# Substitutions in a minibinder against a bacterial restriction endonuclease

The target, a bacterial restriction endonuclease: MSWNLRTLDSLLEKSGSNRAGTHDYPVLSITMKGGLVDQSEKFKKRVASQNTTNYRIAYRNELVVGFPIDEGVLGFQAKYPAGIVSPAYDIWKLRDPSNTHIPYLERYLRSRQARWIYASKMQGAVARRRSLTKTDFLCLEIPFPPLDD

The starting minibinder, 94 residues long: DDDDDEKEIDKLFKQVTKQFQKFLPEIYPEFVKKKKNNKGGFKDFDELFEKGSPKVRKIFSMFEKILKKLKNKKYDKKELKKELKKLLKLLKEQ

Co-folded model of the target and the binder:
Amino acid sequence: MSWNLRTLDSLLEKSGSNRAGTHDYPVLSITMKGGLVDQSEKFKKRVASQNTTNYRIAYRNELVVGFPIDEGVLGFQAKYPAGIVSPAYDIWKLRDPSNTHIPYLERYLRSRQARWIYASKMQGAVARRRSLTKTDFLCLEIPFPPLDD
Amino acid sequence: DDDDDEKEIDKLFKQVTKQFQKFLPEIYPEFVKKKKNNKGGFKDFDELFEKGSPKVRKIFSMFEKILKKLKNKKYDKKELKKELKKLLKLLKEQ
Repeated sequence: MSWNLRTLDSLLEKSGSNRAGTHDYPVLSITMKGGLVDQSEKFKKRVASQNTTNYRIAYRNELVVGFPIDEGVLGFQAKYPAGIVSPAYDIWKLRDPSNTHIPYLERYLRSRQARWIYASKMQGAVARRRSLTKTDFLCLEIPFPPLDD
Repeated sequence: DDDDDEKEIDKLFKQVTKQFQKFLPEIYPEFVKKKKNNKGGFKDFDELFEKGSPKVRKIFSMFEKILKKLKNKKYDKKELKKELKKLLKLLKEQ
């Protein structure tokens, strides 16, 4: 079997330290169905009055993780060189993008099976946690395809 | 004691989740290979729930049912332990 488990920590590192400020970047939203989408394409009502100064910049090929993750609220930024997202979201960049099958990774991370694993790690004996901690997220082990697939 | 029972359930569930993660790379290569030949690609991962082998579908169904019970807190602790042990055994049967 050429497929192995990889931790997300082996694939991702923290990103999203840059803020939008006064830049006029496209505002992106996370959807369960489409991943990261331009807000102007998703909603009839525009958020033109929205204050986006503190929004985080998500660069192309960075992963944006929203809430709740067990409903598939995540996706890779693939549309623009830079877009901005809610400051509540985590942004991760690939450690080695040339050796990472991004379409597979996105589809797996949004899959039903992955969402079940997120849900399982959000459960506790006393109470369900509201979110998956960054530590628990990075410790997730995922099935990862061989390179050049 | 309720604390002891809940700690045991949490331990069993962590073991089940770990084995479930190990199970996935054993089944994905054949699914991806089949979908490439039929031009399906990666978009149809959810088809494993419906079109996988009987063992795959049973494992997925059992895992989903257990997660639903834990989320809703609608379970008998003795029965849940039994279900977790059964699923863990099934996941280890390679």

The site centers on a helical stretch of the target running from Tyr104 through Arg112 and Trp116 to Ser120. Target Trp3 and Pro143 offer nonpolar surface on one side, and a loop around Ala125 lies on the other. The binder's first helix spans the site, while its second and third helices meet the central stretch.

All structures and outcomes here are computed from models of the complex, not measured. Each variant is made from, and compared with, the best design so far, called the parent sequence.

## K71N

Binder Lys71, in the third helix, only grazes target Gln123. With K71N, predicted affinity is far lower, so lysine stays. The variant cannot be placed on the target with confidence, and so slight an original contact does not explain the loss.

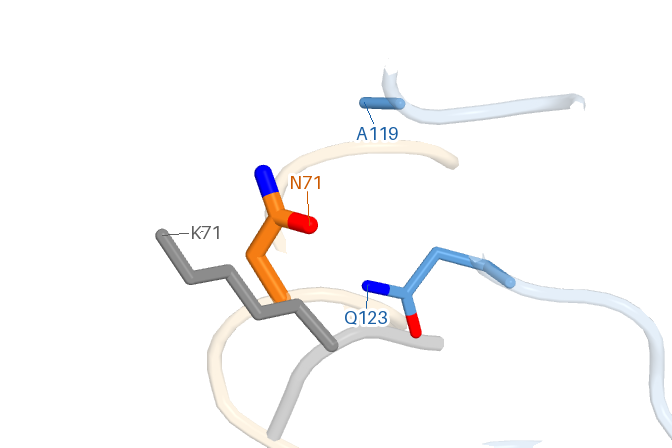
K71N, with the old side chain in gray, the new one in orange, and target Ala119 and Gln123 in blue. Only one of the repeated predictions is pictured each time, with dashes for its possible hydrogen bonds; the text goes by what most predictions agree on, which may be fewer bonds.

## G41T

Gly41 sits in a binder loop and has no lasting contact with the target. The G41T variant is predicted to bind better and becomes the parent sequence. Thr41 makes no lasting contact either, so the benefit may be indirect: threonine allows fewer backbone conformations than glycine and could steady the loop.

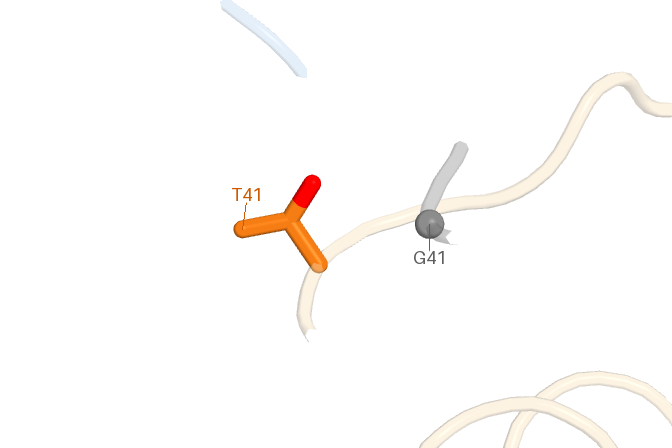
G41T, with no target residue near enough to be drawn.

## F20L

F20L replaces a first-helix ring that rests against target Gln113, Trp116 and Ile117. The result is a much poorer predicted binder and is set aside. No reliable binding arrangement emerges. Leucine is still hydrophobic, which suggests that this spot needs the size or flat face of phenylalanine.

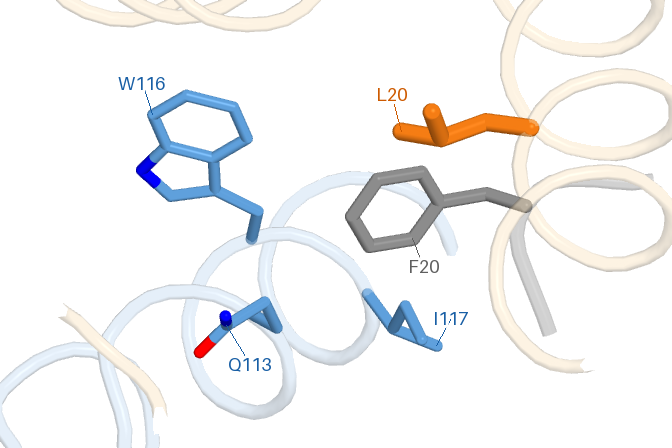
F20L beside target Gln113, Trp116 and Ile117.

## F13N and T17V

Binder Phe13 and Thr17, a turn apart on the first helix, both touch target Ser120, and Thr17 hydrogen-bonds to it. Together, F13N and T17V lower predicted affinity sharply, and neither is kept.

Asn13 now bonds to Ser120 and touches target Trp116, while Val17 meets target Ile117 and Pro143. The binder shifts, losing contacts with target Gly124 and Ala125. Moving the polar group along the helix may pull it out of register, though this pair cannot separate the two effects.

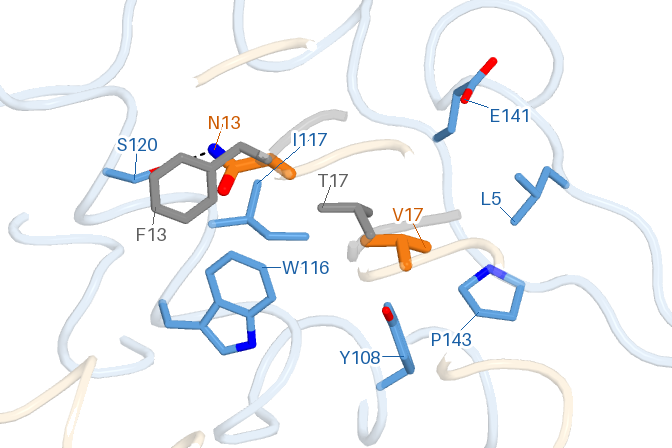
F13N and T17V near target Trp116, Ile117, Ser120 and Pro143, with the old binder laid onto the new pose.

## D46E

In the second helix, binder Asp46 lies against target Arg112. D46E keeps the charge and adds one methylene group. This variant is predicted to bind far worse and is dropped. Its placement is uncertain, but one possibility is that only the shorter acid fits here, near the start of the helix.

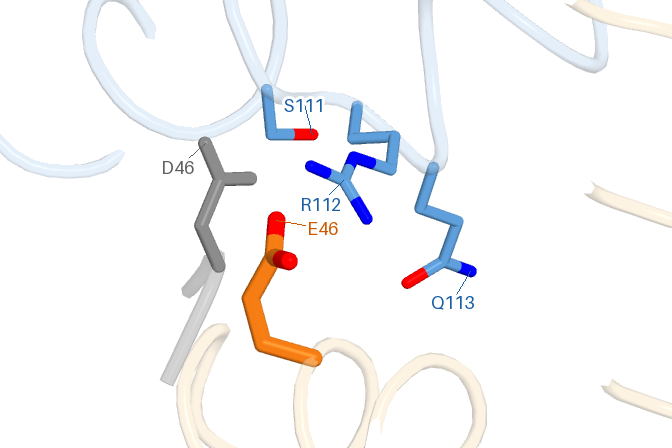
D46E beside target Ser111, Arg112 and Gln113.

## E6R

E6R reverses a charge early in the first helix, where binder Glu6 touches target Ala125. Predicted affinity is much lower, and Glu6 remains. Arg6 hardly reaches Ala125, binder Ile9 loses that residue, and binder Tyr28 loses its hydrogen bond to target Gln113. A positive charge may be unfavorable at the helix's amino end, or near a target loop that carries Arg128.

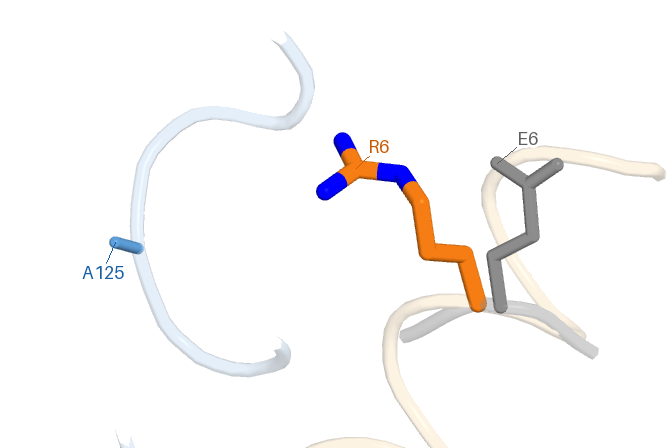
E6R near target Ala125, with the old binder laid onto the new pose.

## K22S and L67Y

Binder Lys22, in the first helix, brushes target Leu5, while Leu67, in the third, sits against target Trp116, Ala119 and Ser120. Combining K22S with L67Y gives a far poorer predicted binder, leaving the parent sequence unchanged.

Ser22 has no persistent contact. Tyr67 still touches Trp116 and Ala119 and bonds to the backbone of target Asp70, but the binder moves, breaking its Thr17 bond to Ser120 and its Phe20 contact with Trp116. Tyrosine's bulk is a plausible cause, although K22S may contribute.

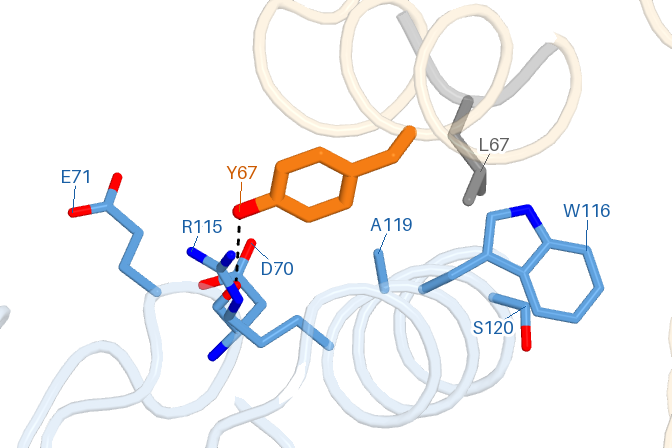
L67Y among target Asp70, Trp116, Ala119 and Ser120.

## F45N

Binder Phe45, in the second helix, lies across target Tyr104, Arg107, Tyr108 and Ser111, and its backbone bonds to Gln113. With F45N, the design is predicted to bind much worse and is discarded. Asn45 retains only Ser111, and the first helix loses contacts with target Tyr108, Ala125 and Glu141. A polar amide is costly to remove from water and probably suits this partly aromatic patch poorly.

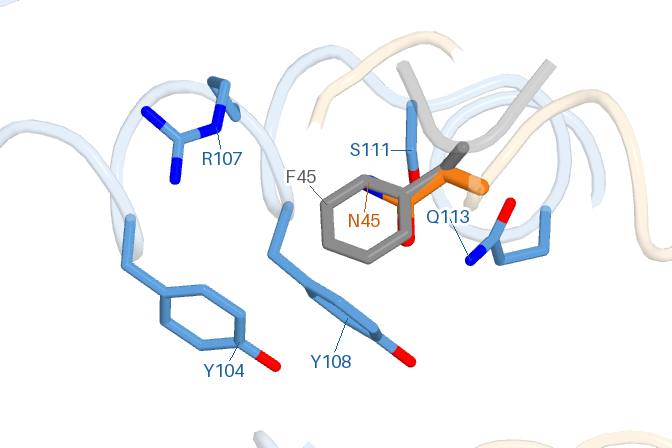
F45N with target Tyr104, Arg107, Tyr108, Ser111 and Gln113.

## E6K and F45N

This variant pairs E6K, at the contact with target Ala125, with F45N, at the patch around target Tyr104 and Tyr108. Its predicted affinity is far lower than that of the parent sequence, which stands. Lys6 scarcely meets Ala125. Asn45 bonds to the backbone of target Arg107, while binder Asp46 and Phe49 lose their packing against target Arg112 and Trp116, respectively. F45N is damaging alone, so the share due to E6K is unclear.

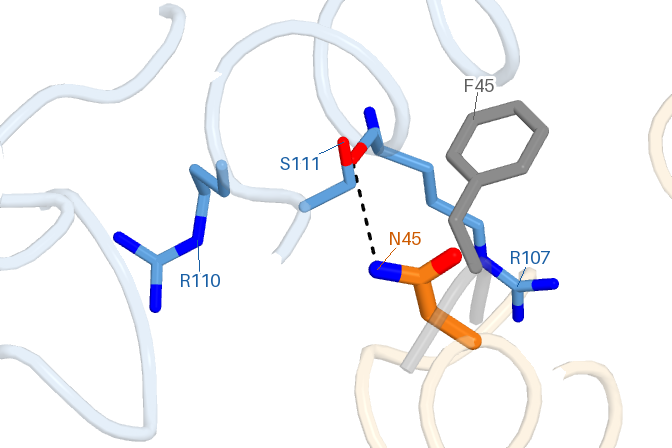
F45N near target Arg107, Arg110 and Ser111, with the old binder laid onto the new pose.

## F13N

Here F13N alone replaces the first-helix ring that touches target Ser120. The variant is a much poorer predicted binder and is not retained. Asn13 again bonds to Ser120 and meets target Trp116, and the binder slides, pulling its Ile9 and Asp10 from target Gly124 and Ala125. The disruption therefore does not require T17V, and position 13 seems to need a nonpolar side chain.

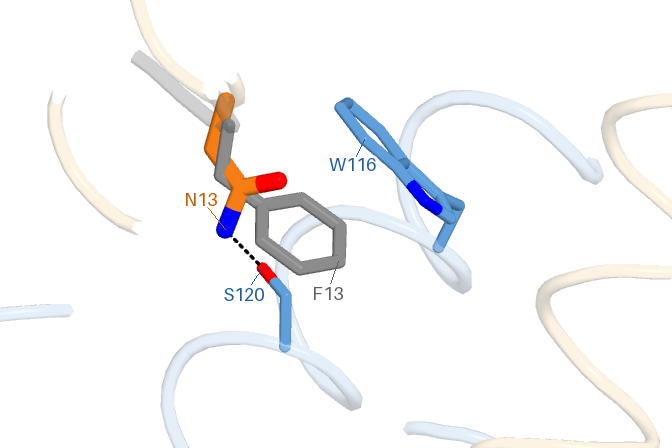
F13N beside target Trp116 and Ser120, with the old binder laid onto the new pose.

## F45P

F45P puts proline in place of the second-helix ring that covers target Tyr104, Arg107, Tyr108 and Ser111. Predicted affinity is higher, and F45P joins G41T in the parent sequence.

Pro45 keeps only the backbone bond to target Gln113, but binder Tyr28 and Val32 now reach Tyr104, and binder Asp46 reaches Ser111. Proline often suits the start of a helix, and may fix the backbone while other residues cover the patch. The ring is thus dispensable, and what replaces it matters.

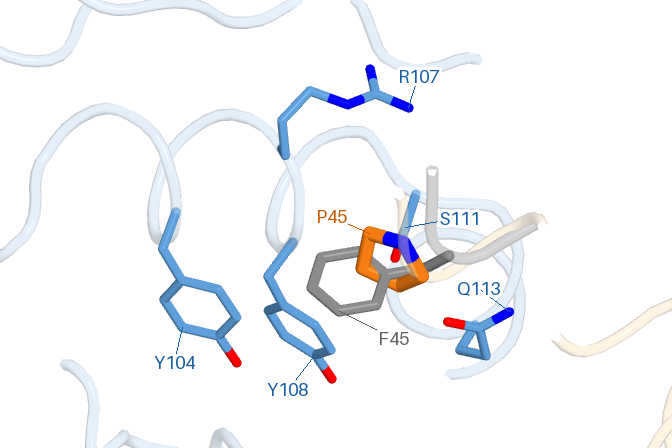
F45P with target Tyr104, Arg107, Tyr108, Ser111 and Gln113.

## F42D

In the current parent sequence, loop residue Phe42 nestles among target Trp3, His101, Tyr104 and Pro145. The F42D variant is predicted to bind far worse, so phenylalanine stays. Asp42 leaves that cluster and only skims target Arg107. Some contacts form elsewhere, but binder Asp10 and Gln21 lose bonds to the target backbone. A small, charged side chain probably cannot replace the ring on this largely nonpolar surface.

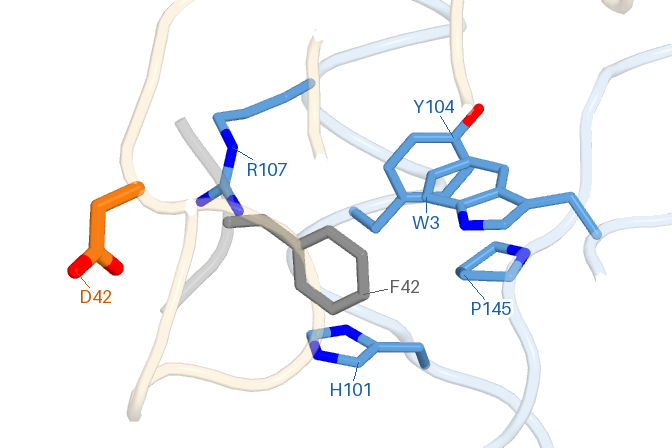
F42D among target Trp3, His101, Tyr104, Arg107 and Pro145.

## P29A and K43I

Binder Pro29, in the first helix, rests on target Trp3, whereas loop residue Lys43 has no regular partner on the target. With P29A and K43I, predicted affinity is lower, and both are left behind. Ala29 and Ile43 each touch Trp3, but binder Leu24 loses target Gln113 and binder Val32 loses target Tyr104. Either a change in helix shape or a rearranged loop could be responsible.

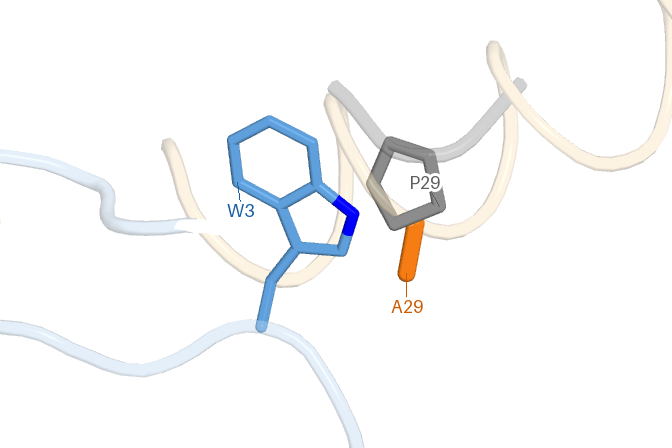
P29A beside target Trp3.

## T17N and V32P

T17N and V32P both alter the first helix, where Thr17 bonds to target Ser120 and Val32 touches target Trp3 and Tyr104. The pair makes a far poorer predicted binder and is rejected.

Asn17 bonds to target Trp116 and Ser120, Pro32 loses hold of the target, and the binder shifts away from target Ala125. Proline may distort the helix here, or the new hydrogen bonding may favor the displaced position.

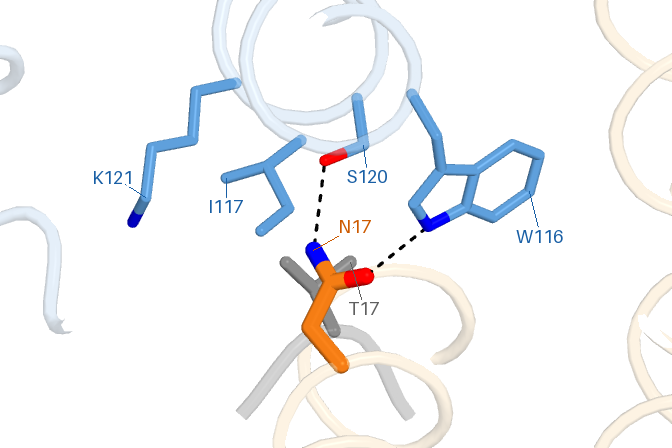
T17N near target Trp116, Ile117, Ser120 and Lys121.

## F13L and F63Y

Binder Phe13 touches target Ser120 from the first helix, and Phe63 touches target Trp116 from the third. The variant with F13L and F63Y is predicted to bind better, and both enter the parent sequence.

Leu13 preserves the Ser120 contact. Tyr63 stays against Trp116 and adds a hydrogen bond to Ser120. Nearby, binder Leu70 gains target Gly124 as binder Leu67 loses Ala119. Adding a hydroxyl while preserving nonpolar packing may explain the gain, but neither substitution is tested alone.

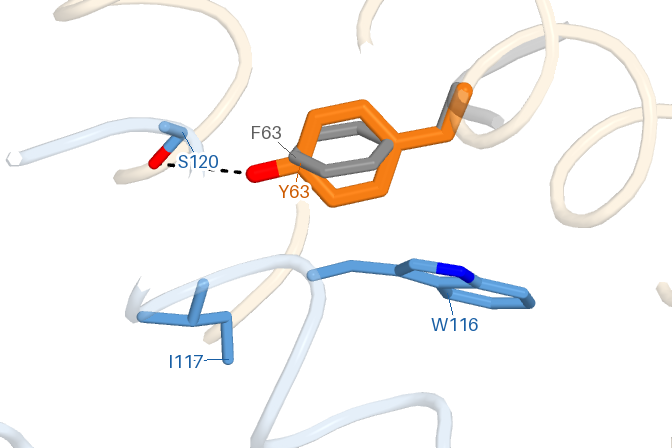
F63Y with target Trp116, Ile117 and Ser120.

## Q21K

Binder Gln21, in the first helix, contacts target Ile117 and Glu141 and hydrogen-bonds to the Glu141 backbone. After Q21K, predicted affinity is much lower, and glutamine is retained. Lys21 forms a salt bridge with Glu141, but gives up the backbone bond and approaches positively charged target Lys121. Those costs probably outweigh the new charge pair.

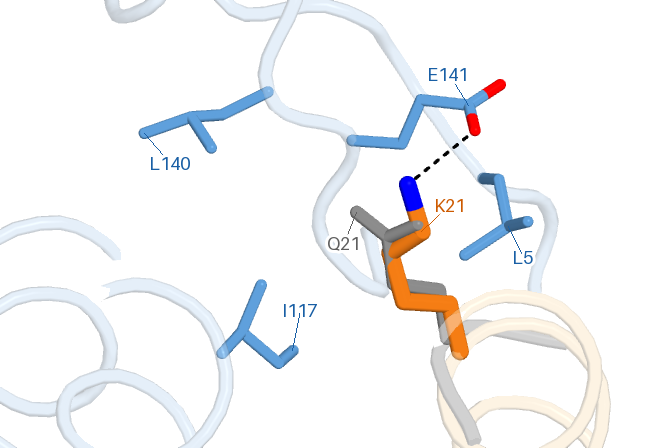
Q21K among target Leu5, Ile117, Leu140 and Glu141.

## The resulting design

The best design carries F13L, G41T, F45P and F63Y. Its predicted affinity is far higher than that of the starting minibinder, and its interface is modelled with confidence.

Its sequence: DDDDDEKEIDKLLKQVTKQFQKFLPEIYPEFVKKKKNNKGTFKDPDELFEKGSPKVRKIFSMYEKILKKLKNKKYDKKELKKELKKLLKLLKEQ

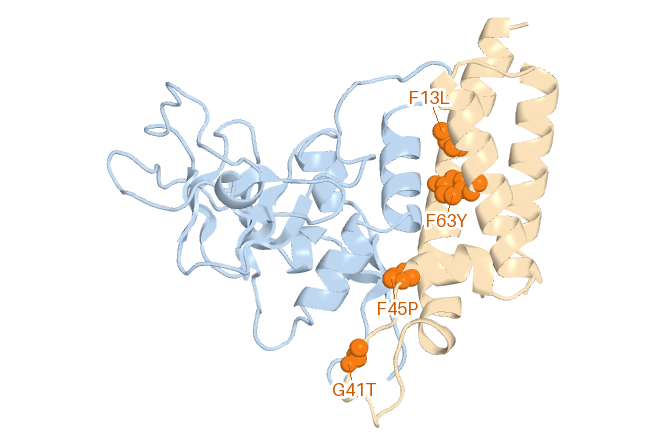
The final complex, with the target in pale blue, the binder in pale orange and the side chains changed by F13L, G41T, F45P and F63Y as orange spheres.

## What this target wants from a binder

The predictions favor nonpolar coverage of two areas. Binder Phe20, Phe49, Phe60, Tyr63 and Leu67 surround target Trp116, while binder Tyr28, Val32 and Phe42 cover target Trp3 and Tyr104. Among the residues tried, phenylalanine is preferred at binder positions 20 and 42, and a hydrophobic side chain at 13.

Polar contacts appear to set the alignment. Binder Asp10 bonds to the backbone of the target's Ala125 loop, Gln21 to the backbone of target Glu141, and Thr17 and Tyr63 to target Ser120. Binder Asp44, Asp46 and Glu64 supply acids for target Arg107 and Arg112. Threonine at binder position 41 and proline at 45 are also favored, possibly for the backbone shape they impose.

The models argue against asparagine at binder positions 13, 45 and 71, arginine at 6, lysine at 21, aspartate at 42 and a longer acid at 46. They favor a new hydrogen bond or salt bridge only when the surrounding packing and the binder's alignment largely survive.